# Antibody variants against a bacterial GIY-YIG protein

The target is a bacterial protein containing a GIY-YIG domain. The antibody Fv sits on a site made of a strand, a helical region and the loop that follows it.

Target sequence: MSQWFIYMVRTAKGALYTGITTDVARRFSEHQAGAPKGARSLRGKGPLELVFSVETADRATASKLEWQIKQWPRRQKEALIRGDVILPVSSRDAGV

Starting antibody: VH: QVQLVQSGAEVKKPGASVKVSCKASGYLSSRDYIHWVRQAPGQGLEWMGRILYDDGETKYAPRLQDRVTMTRDTSTSTVYMELSSLRSEDTAVYYCARDYQLPGEDSFVWGQGTTVTVSS VL: DVVMTQSPLSLPVTLGQPASISCKSSQSYNDPYWKPVINWFQQRPGQSPRRLIYKTSNRDSGVPDRFSGSGSGTDFTLKISRVEAEDVGVYYCMQKYFDNVTFGQGTRLEIK

A model of the two together, with the target as the first chain:
């Protein structure tokens, strides 16, 4: 059973990228390396910083939260990164 | 790990100001908050505010926002809390606390406290 | 402003027995995607506070497993499964929700 994670990357200019993966270290390394596996929106925008990651209950949860986090204002993303709020991403927190 | 060392005890008269320092023994990062929390004799903890170490952004408790100022000096890894127009009810132990986040890890560390006594 | 209400305010407990401390928020956290950060602190007599629990249920480094945290919505609980003499002190919950930070008023735990 694959463990799924949500993560965020900050670019050199301070922009935020949100993604999901089964392996945060591998995916972040791919982004740092750029083409062909790094996300196109991150290419040439280094140095990159991994600023947030958390395990979710499953892929469906990770995908839903990724879509919603991408819609959030910068202030809300920064609050999550700084630990001022929590995502309910585990089966315990989600009441499952 | 990071330790916080605060400045020594202060005795002040009503109407004066006090400035308490909080020096970190290690590196503070862009993710560090420093909170200030006070505790009057025999009372609970009261949050006064926090400063983001990166850019010095502050948020103060509404009850104190007109009298409290927090600053930092990145060259010395030190933060400061200044409380003006002191009153006897400001007599308390003042704590700084480091609130730090890494992916997958949290840290929250308290200083030793600084006693401020306001007496006429 | 958010008020965090702890109960009981005084908690005499027999050694070896369980203890339970409640923390209730005046803030309705109705957003399905944003939950408060709830921490629990212990302050032993004459000492600075020490964090026990972060993010509702995670024990901090070096905290004995007899301490546990739980809760959801506006209601949060710290439990001590078997109280020991070293547990004497005052326990505080703390809520963070965006820029809002609030402590409960404290619960004094004593051995009776």
């Amino acid at each position: 059973m694959s463990q799924w994670f949500i993560y965020m990357v900050r670019t050199a200019k301070g922009a935020l990228y949100t993604g999901i993966t089964t392996d945060v270290a591998r995916r972040f390394s791919e982004h740092q390396a750029g083409a062909p596996k790094g996300a196109r929106s991150l290419r040439g925008k280094g140095p990159l910083e991994l600023v947030f990651s958390v395990e979710t209950a499953d892929r469906a949860t990770a995908s839903k939260l990724e879509w919603q986090i991408k819609q959030w204002p910068r202030r809300q993303k920064e609050a999550l990164i700084r630990g001022d709020v929590i995502l309910p991403v585990s089966s315990r927190d989600a009441g499952v | 790990q990071v330790q916080l060392v605060q400045s020594g005890a202060e005795v002040k008269k009503p109407g004066a100001s006090v400035k308490v320092s909080c020096k970190a023994s290690g590196y503070l990062s862009s993710r560090d908050y420093i909170h200030w929390v006070r505790q009057a004799p025999g009372q609970g903890l009261e949050w006064m505010g926090r400063i983001l170490y990166d850019d010095g952004e502050t948020k103060y408790a509404p009850r104190l926002q007109d009298r409290v100022t927090m600053t930092r000096d990145t060259s010395t890894s030190t933060v400061y809390m200044e409380l003006s127009s002191l009153r006897s009810e400001d007599t308390a132990v003042y704590y700084c606390a480091r609130d730090y986040q890494l992916p997958g890890e949290d840290s929250f560390v308290w200083g030793q406290g600084t006693t401020v006594t306001v007496s006429s | 402003d958010v008020v965090m209400t702890q109960s009981p305010l005084s908690l005499p407990v027999t050694l070896g027995q369980p203890a339970s401390i409640s923390c209730k928020s005046s803030q309705s956290y109705n957003d399905p995607y944003w939950k408060p950060v709830i921490n629990w602190f212990q302050q032993r007599p004459g000492q600075s506070p020490r964090r026990l629990i972060y993010k509702t249920s995670n024990r901090d480094s070096g905290v004995p497993d007899r301490f546990s945290g739980s809760g959801s919505g506006t209601d949060f609980t710290l439990k001590i499964s078997r109280v020991e003499a070293e547990d004497v002190g005052v326990y505080y919950c703390m809520q963070k929700y965006f820029d809002n930070v609030t402590f409960g008023q404290g619960t004094r735990l004593e051995i009776k």

All structures and binding effects described here are predicted by computation, not measured. Numbering is sequential along each chain and follows no antibody convention.

In the starting model, the heavy chain meets the target strand from Glu49 to Phe52 and also rests against target Arg82. The light chain follows the target loop from Gly83 to Pro88, pairing backbone to backbone with Asp84 and Ile86, and reaches across to Gln68, Trp72 and Gln76. Each variant is made from the best design so far and compared with it.

## 1. Light Lys35Trp

Light Lys35, in CDR-L1, makes a backbone hydrogen bond with target Ile86 and lies against Pro88. With tryptophan, predicted affinity is essentially unchanged, so lysine stays. The backbone bond survives and the ring adds packing on Ile86, but light Val37 loses its own contact there, so the effects may cancel.

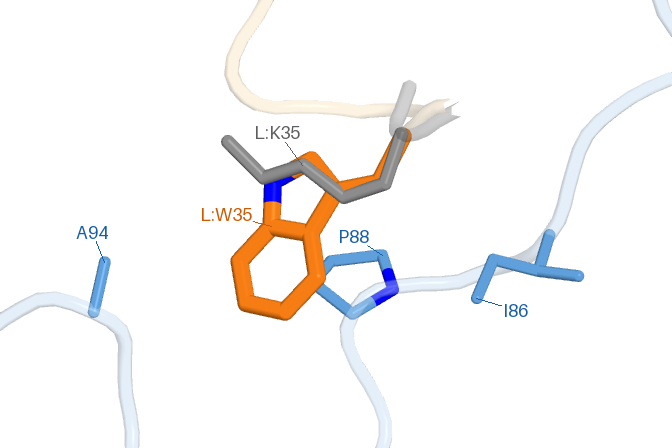
Light Lys35Trp, with the old side chain in gray, the new one in orange, and target Ile86, Pro88 and Ala94 in blue. In every panel, a dashed line is a polar contact in that particular model; the text counts only contacts that most of the models share.

## 2. Light Asp99Tyr

Light Asp99, in CDR-L3, sits near another negative charge, target Asp84. The tyrosine variant is predicted to bind worse, and the model cannot place it reliably. Any relief from repulsion seems outweighed, perhaps by the ring's bulk or a role for aspartate in shaping the loop.

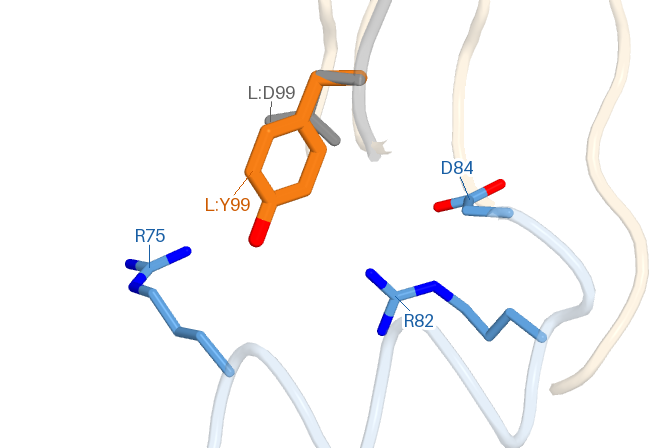
Light Asp99Tyr beside target Arg75, Arg82 and Asp84.

## 3. Heavy Tyr33Phe

Heavy Tyr33, in CDR-H1, packs against target Arg82 and Asp84 and hydrogen-bonds to both. Phenylalanine, which removes only the hydroxyl, is predicted to impair binding. No dependable pose emerges, but a wholly nonpolar ring plausibly suits this charged pair less well.

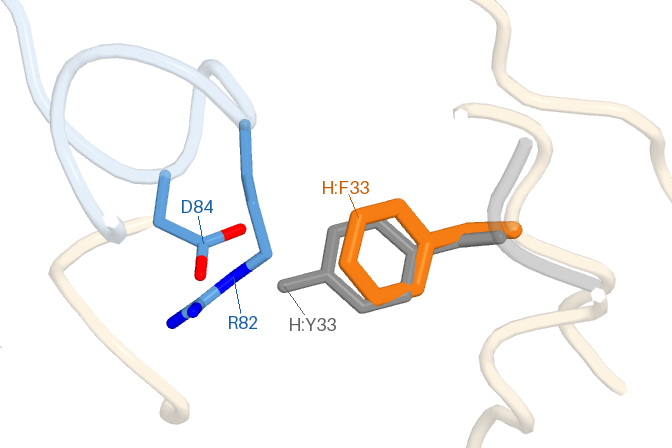
Heavy Tyr33Phe with target Arg82 and Asp84.

## 4. Light Val37Trp

Light Val37, in CDR-L1, rests on target Val85 and Ile86. Predicted affinity falls when tryptophan takes its place. The new contacts are uncertain, though the indole may simply be too large to fit against the target loop.

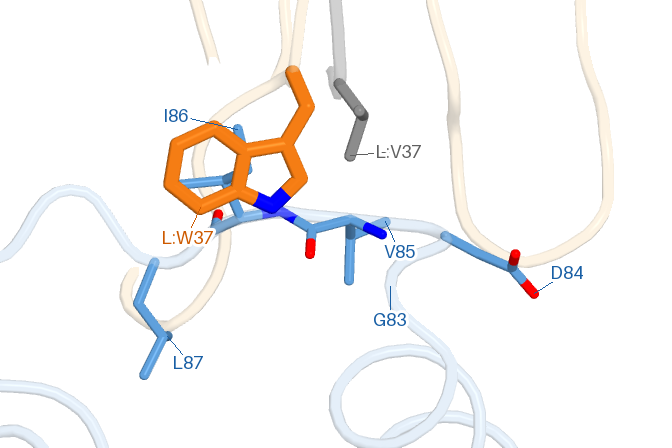
Light Val37Trp, overlaid on the earlier design's pose, with target Gly83 through Leu87.

## 5. Light Lys96Asn

From CDR-L3, light Lys96 donates a hydrogen bond to the backbone of target Gly83. With asparagine the antibody is less likely to bind, by the model, and its placement is unclear. Asparagine can also donate hydrogen bonds, but probably lacks the reach.

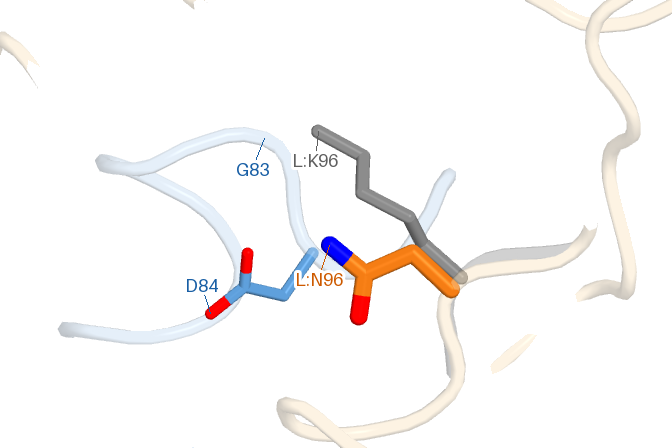
Light Lys96Asn, superposed on the earlier design's pose, near target Gly83 and Asp84.

## 6. Light Pro36Gln

Light Pro36, in CDR-L1, only grazes target Ile86. Glutamine here is predicted to impair binding and leaves the pose unresolved. So faint a contact hardly explains the loss; proline's restricted backbone may instead hold its neighbors in position.

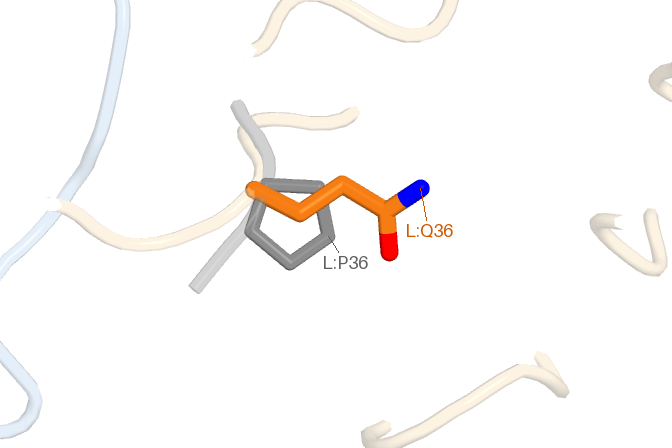
Light Pro36Gln, with no target residue near enough to be drawn.

## 7. Heavy Tyr33Asp

Aspartate replaces the heavy Tyr33 ring that lies against target Arg82 and Asp84. This variant is predicted to bind worse, with no trustworthy geometry to inspect. A carboxylate could in principle pair with Arg82, but it probably gives up packing and may repel Asp84.

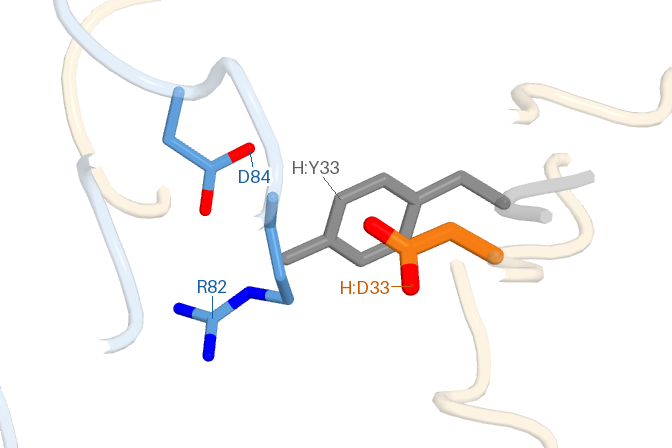
Heavy Tyr33Asp next to target Arg82 and Asp84.

## 8. Heavy Tyr33His

Histidine puts a smaller, polar ring where heavy Tyr33 contacts target Arg82 and Asp84. Predicted affinity holds about level, and tyrosine is retained. Histidine packs on Arg82 without either hydrogen bond, while light Tyr33 gains contact with target Trp72. Taken with phenylalanine and aspartate, this suggests that a ring with some polarity matters more than those particular bonds.

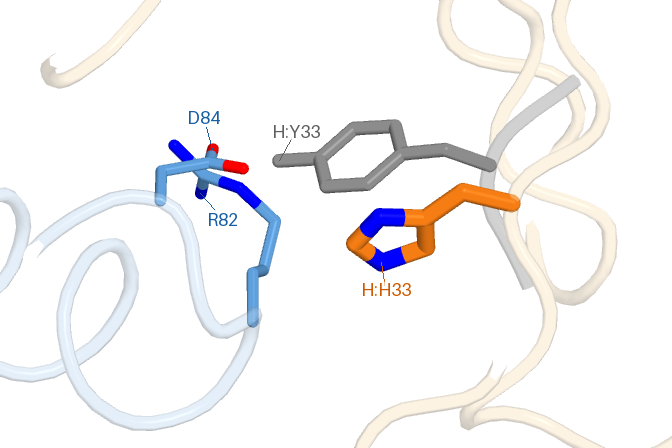
Heavy Tyr33His alongside target Arg82 and Asp84.

## 9. Light Asp99Leu

Leucine removes the charge of light Asp99 near target Asp84, adding less bulk than tyrosine. Predicted affinity falls, and the complex has no well-defined arrangement. Two different neutral side chains now fare worse, which hints that aspartate contributes something its target contacts do not reveal.

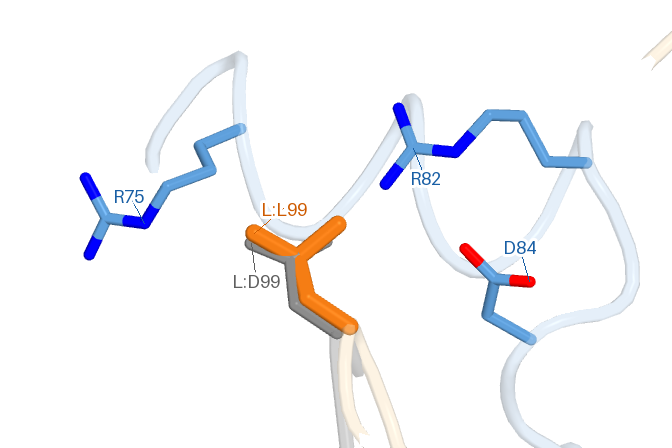
Light Asp99Leu with target Arg75, Arg82 and Asp84.

## 10. Heavy Gln101Val

Heavy Gln101, in CDR-H3, brushes target Ile81, Arg82 and Gly83. The valine variant is predicted to bind better and becomes the best design so far. Valine packs against Arg82, and light Tyr33 picks up target Trp72. That second contact also appeared with heavy Tyr33His without benefit, so the likelier explanation is a compact nonpolar group settling against the arginine.

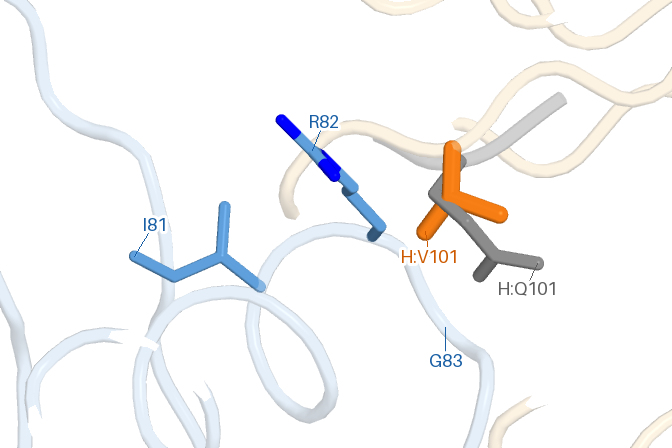
Heavy Gln101Val beside target Ile81, Arg82 and Gly83.

## 11. Light Val37Thr

Threonine keeps the shape of light Val37 but swaps a methyl for a hydroxyl where it meets target Val85 and Ile86. Predicted affinity falls sharply. The model gives no reliable pose, but with size nearly constant, the probable cost is burying a polar group against hydrophobic side chains.

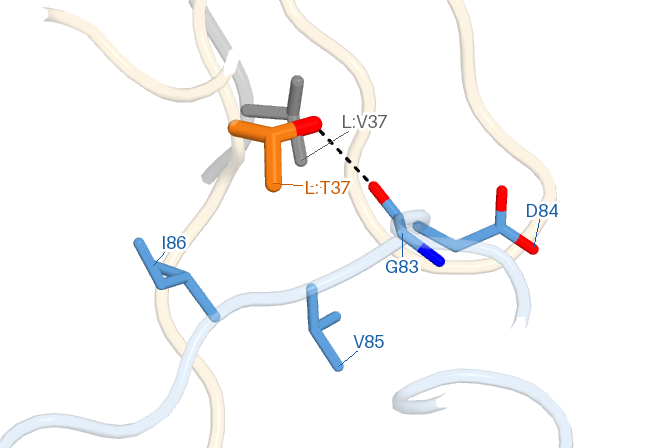
Light Val37Thr with target Gly83, Asp84, Val85 and Ile86.

## 12. Light Trp34Ile

Light Trp34, in CDR-L1, lies against target Trp72, Gln76 and Val85. With isoleucine the antibody is predicted to bind far better, and this replacement is carried forward with heavy Gln101Val. Isoleucine touches the same residues, while light Tyr33 shifts from target Trp72 to Leu65 and light Val37 loses target Ile86. The smaller side chain may let the loop seat more comfortably, though the contacts alone do not explain so large a gain.

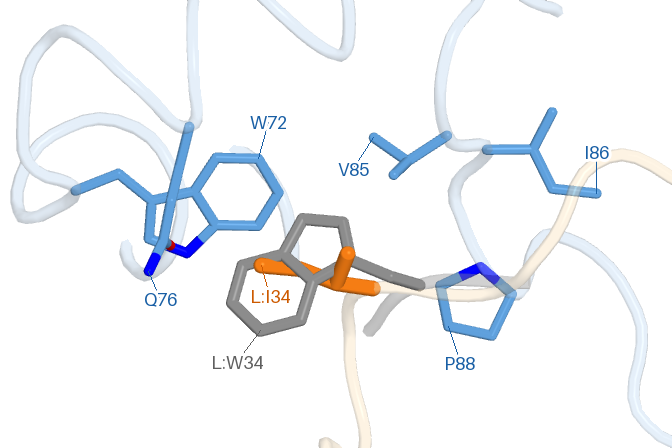
Light Trp34Ile among target Trp72, Gln76, Val85, Ile86 and Pro88.

## 13. Heavy Ser30Asp

Heavy Ser30, in CDR-H1, makes only glancing contact with target Arg82. Aspartate is predicted to impair binding severely. It finds no steady partner, and although light Tyr97 gains a backbone bond with target Asp84, heavy Arg31 loses its bond to the backbone of target Val51. Light Ile34 and Lys35 also lose packing on target Gln76 and Ile86, respectively. The added charge may unsettle the interface by diverting heavy Arg31 or repelling target Glu49.

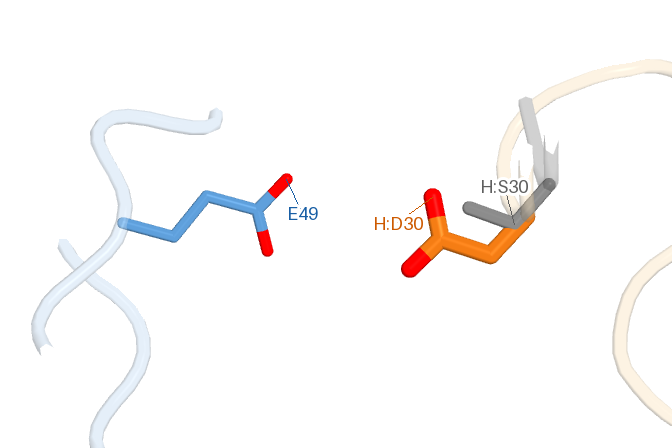
Heavy Ser30Asp and target Glu49.

## 14. Light Val37Tyr

In the best design so far, light Val37 packs on target Val85. Tyrosine makes the antibody much less likely to bind, by the model. Yet it contacts target Gly83, Val85 and Ile86 and hydrogen-bonds to the Gly83 backbone, while light Lys96 gains a salt bridge with target Asp84. These gains do not account for the result. Crowding or buried polarity could, in keeping with tryptophan and threonine here.

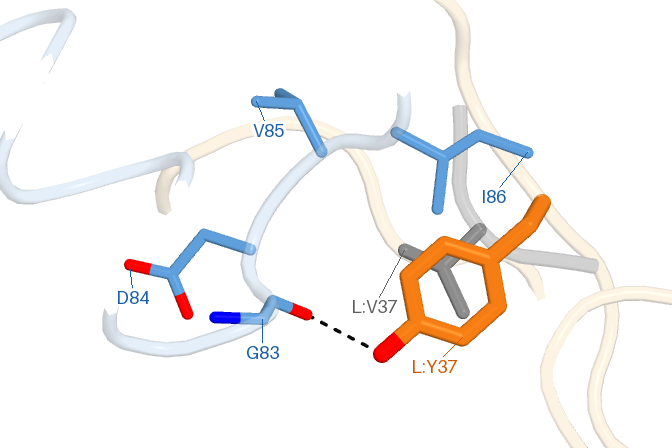
Light Val37Tyr against target Gly83 through Ile86.

## 15. Heavy Pro103Tyr

Heavy Pro103, in CDR-H3, sits on the target strand at Leu50, Val51 and Phe52. Tyrosine is predicted to bind about as well, so proline remains. The ring keeps those contacts and extends to Ser53, and heavy Val101 gains target Gly83. This spot apparently has room for a larger ring without rewarding it.

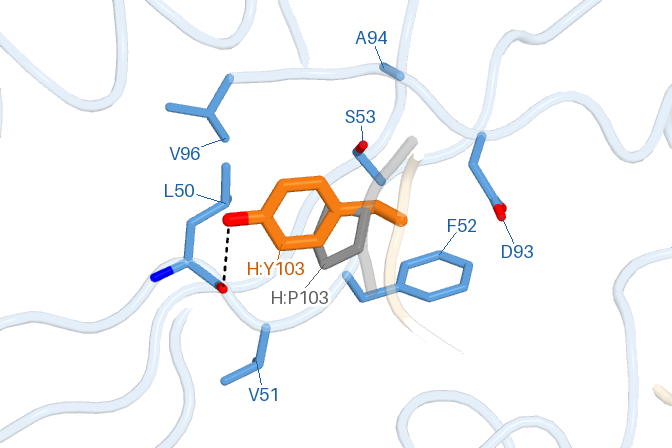
Heavy Pro103Tyr with target Leu50 through Ser53, Asp93, Ala94 and Val96.

## 16. Light Thr56Asn

Light Thr56, in CDR-L2, is just within reach of target Ile86. Asparagine leaves predicted binding much the same and is not kept. Both it and light Val37 now pack on Ile86, and light Lys96 forms a salt bridge with target Asp84. The cost of stripping water from polar groups may offset these additions.

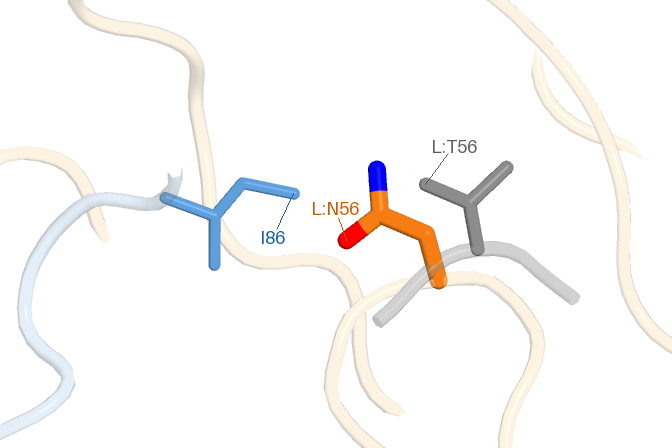
Light Thr56Asn near target Ile86.

## 17. Light Ser57Gln

Light Ser57, also in CDR-L2, has no consistent contact with the target. Predicted affinity scarcely moves with glutamine, and serine stays. The longer side chain skims target Ser90, Arg92 and Asp93, probably too loosely to matter.

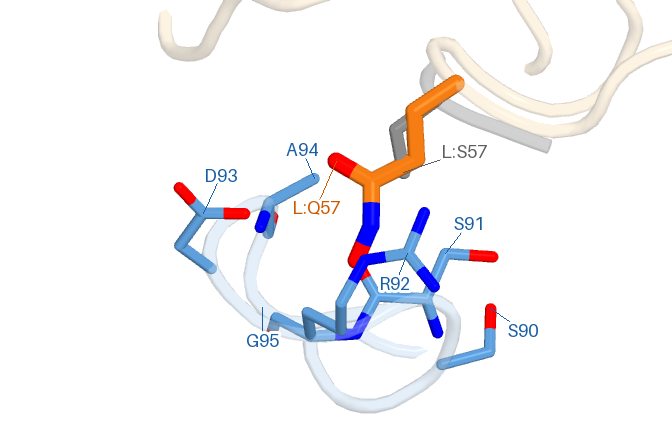
Light Ser57Gln with target Ser90 through Gly95.

## The final design and what the target wants

The best design overall is heavy Gln101Val + light Trp34Ile. It is predicted to bind far better than the start, and its interface is modelled with confidence.

Final antibody: VH: QVQLVQSGAEVKKPGASVKVSCKASGYLSSRDYIHWVRQAPGQGLEWMGRILYDDGETKYAPRLQDRVTMTRDTSTSTVYMELSSLRSEDTAVYYCARDYVLPGEDSFVWGQGTTVTVSS VL: DVVMTQSPLSLPVTLGQPASISCKSSQSYNDPYIKPVINWFQQRPGQSPRRLIYKTSNRDSGVPDRFSGSGSGTDFTLKISRVEAEDVGVYYCMQKYFDNVTFGQGTRLEIK

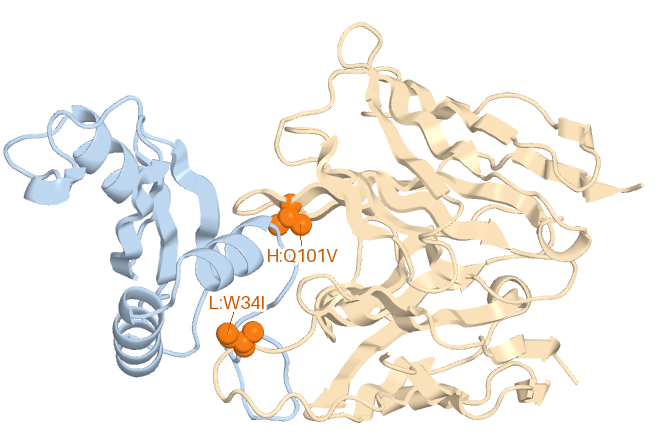
The whole final complex, with the target in pale blue, the antibody in pale orange, and the side chains that differ from the start as orange spheres.

The predictions favor compact hydrophobic side chains around target Val85: isoleucine at light 34, which also meets Trp72 and Gln76, and valine at light 37. Light Tyr97 and Phe98 complete this patch, though neither was varied. The target loop is held by backbone bonds from light Lys35 to Ile86 and light Phe98 to Asp84, and by the long side chain of light Lys96 reaching Gly83.

Around target Arg82, the model prefers a polar ring at heavy 33, either tyrosine or histidine, and valine over glutamine at heavy 101. Heavy Arg31 and Pro103 cover the target strand, with tyrosine tolerated at 103.

The predictions argue against bulky or polar residues at light 37, aspartate at heavy 30 or 33, and the replacements tried for light Pro36, Lys96 and Asp99. On this surface they favor a good fit at the central positions, and extra contacts alone are a poor guide to it.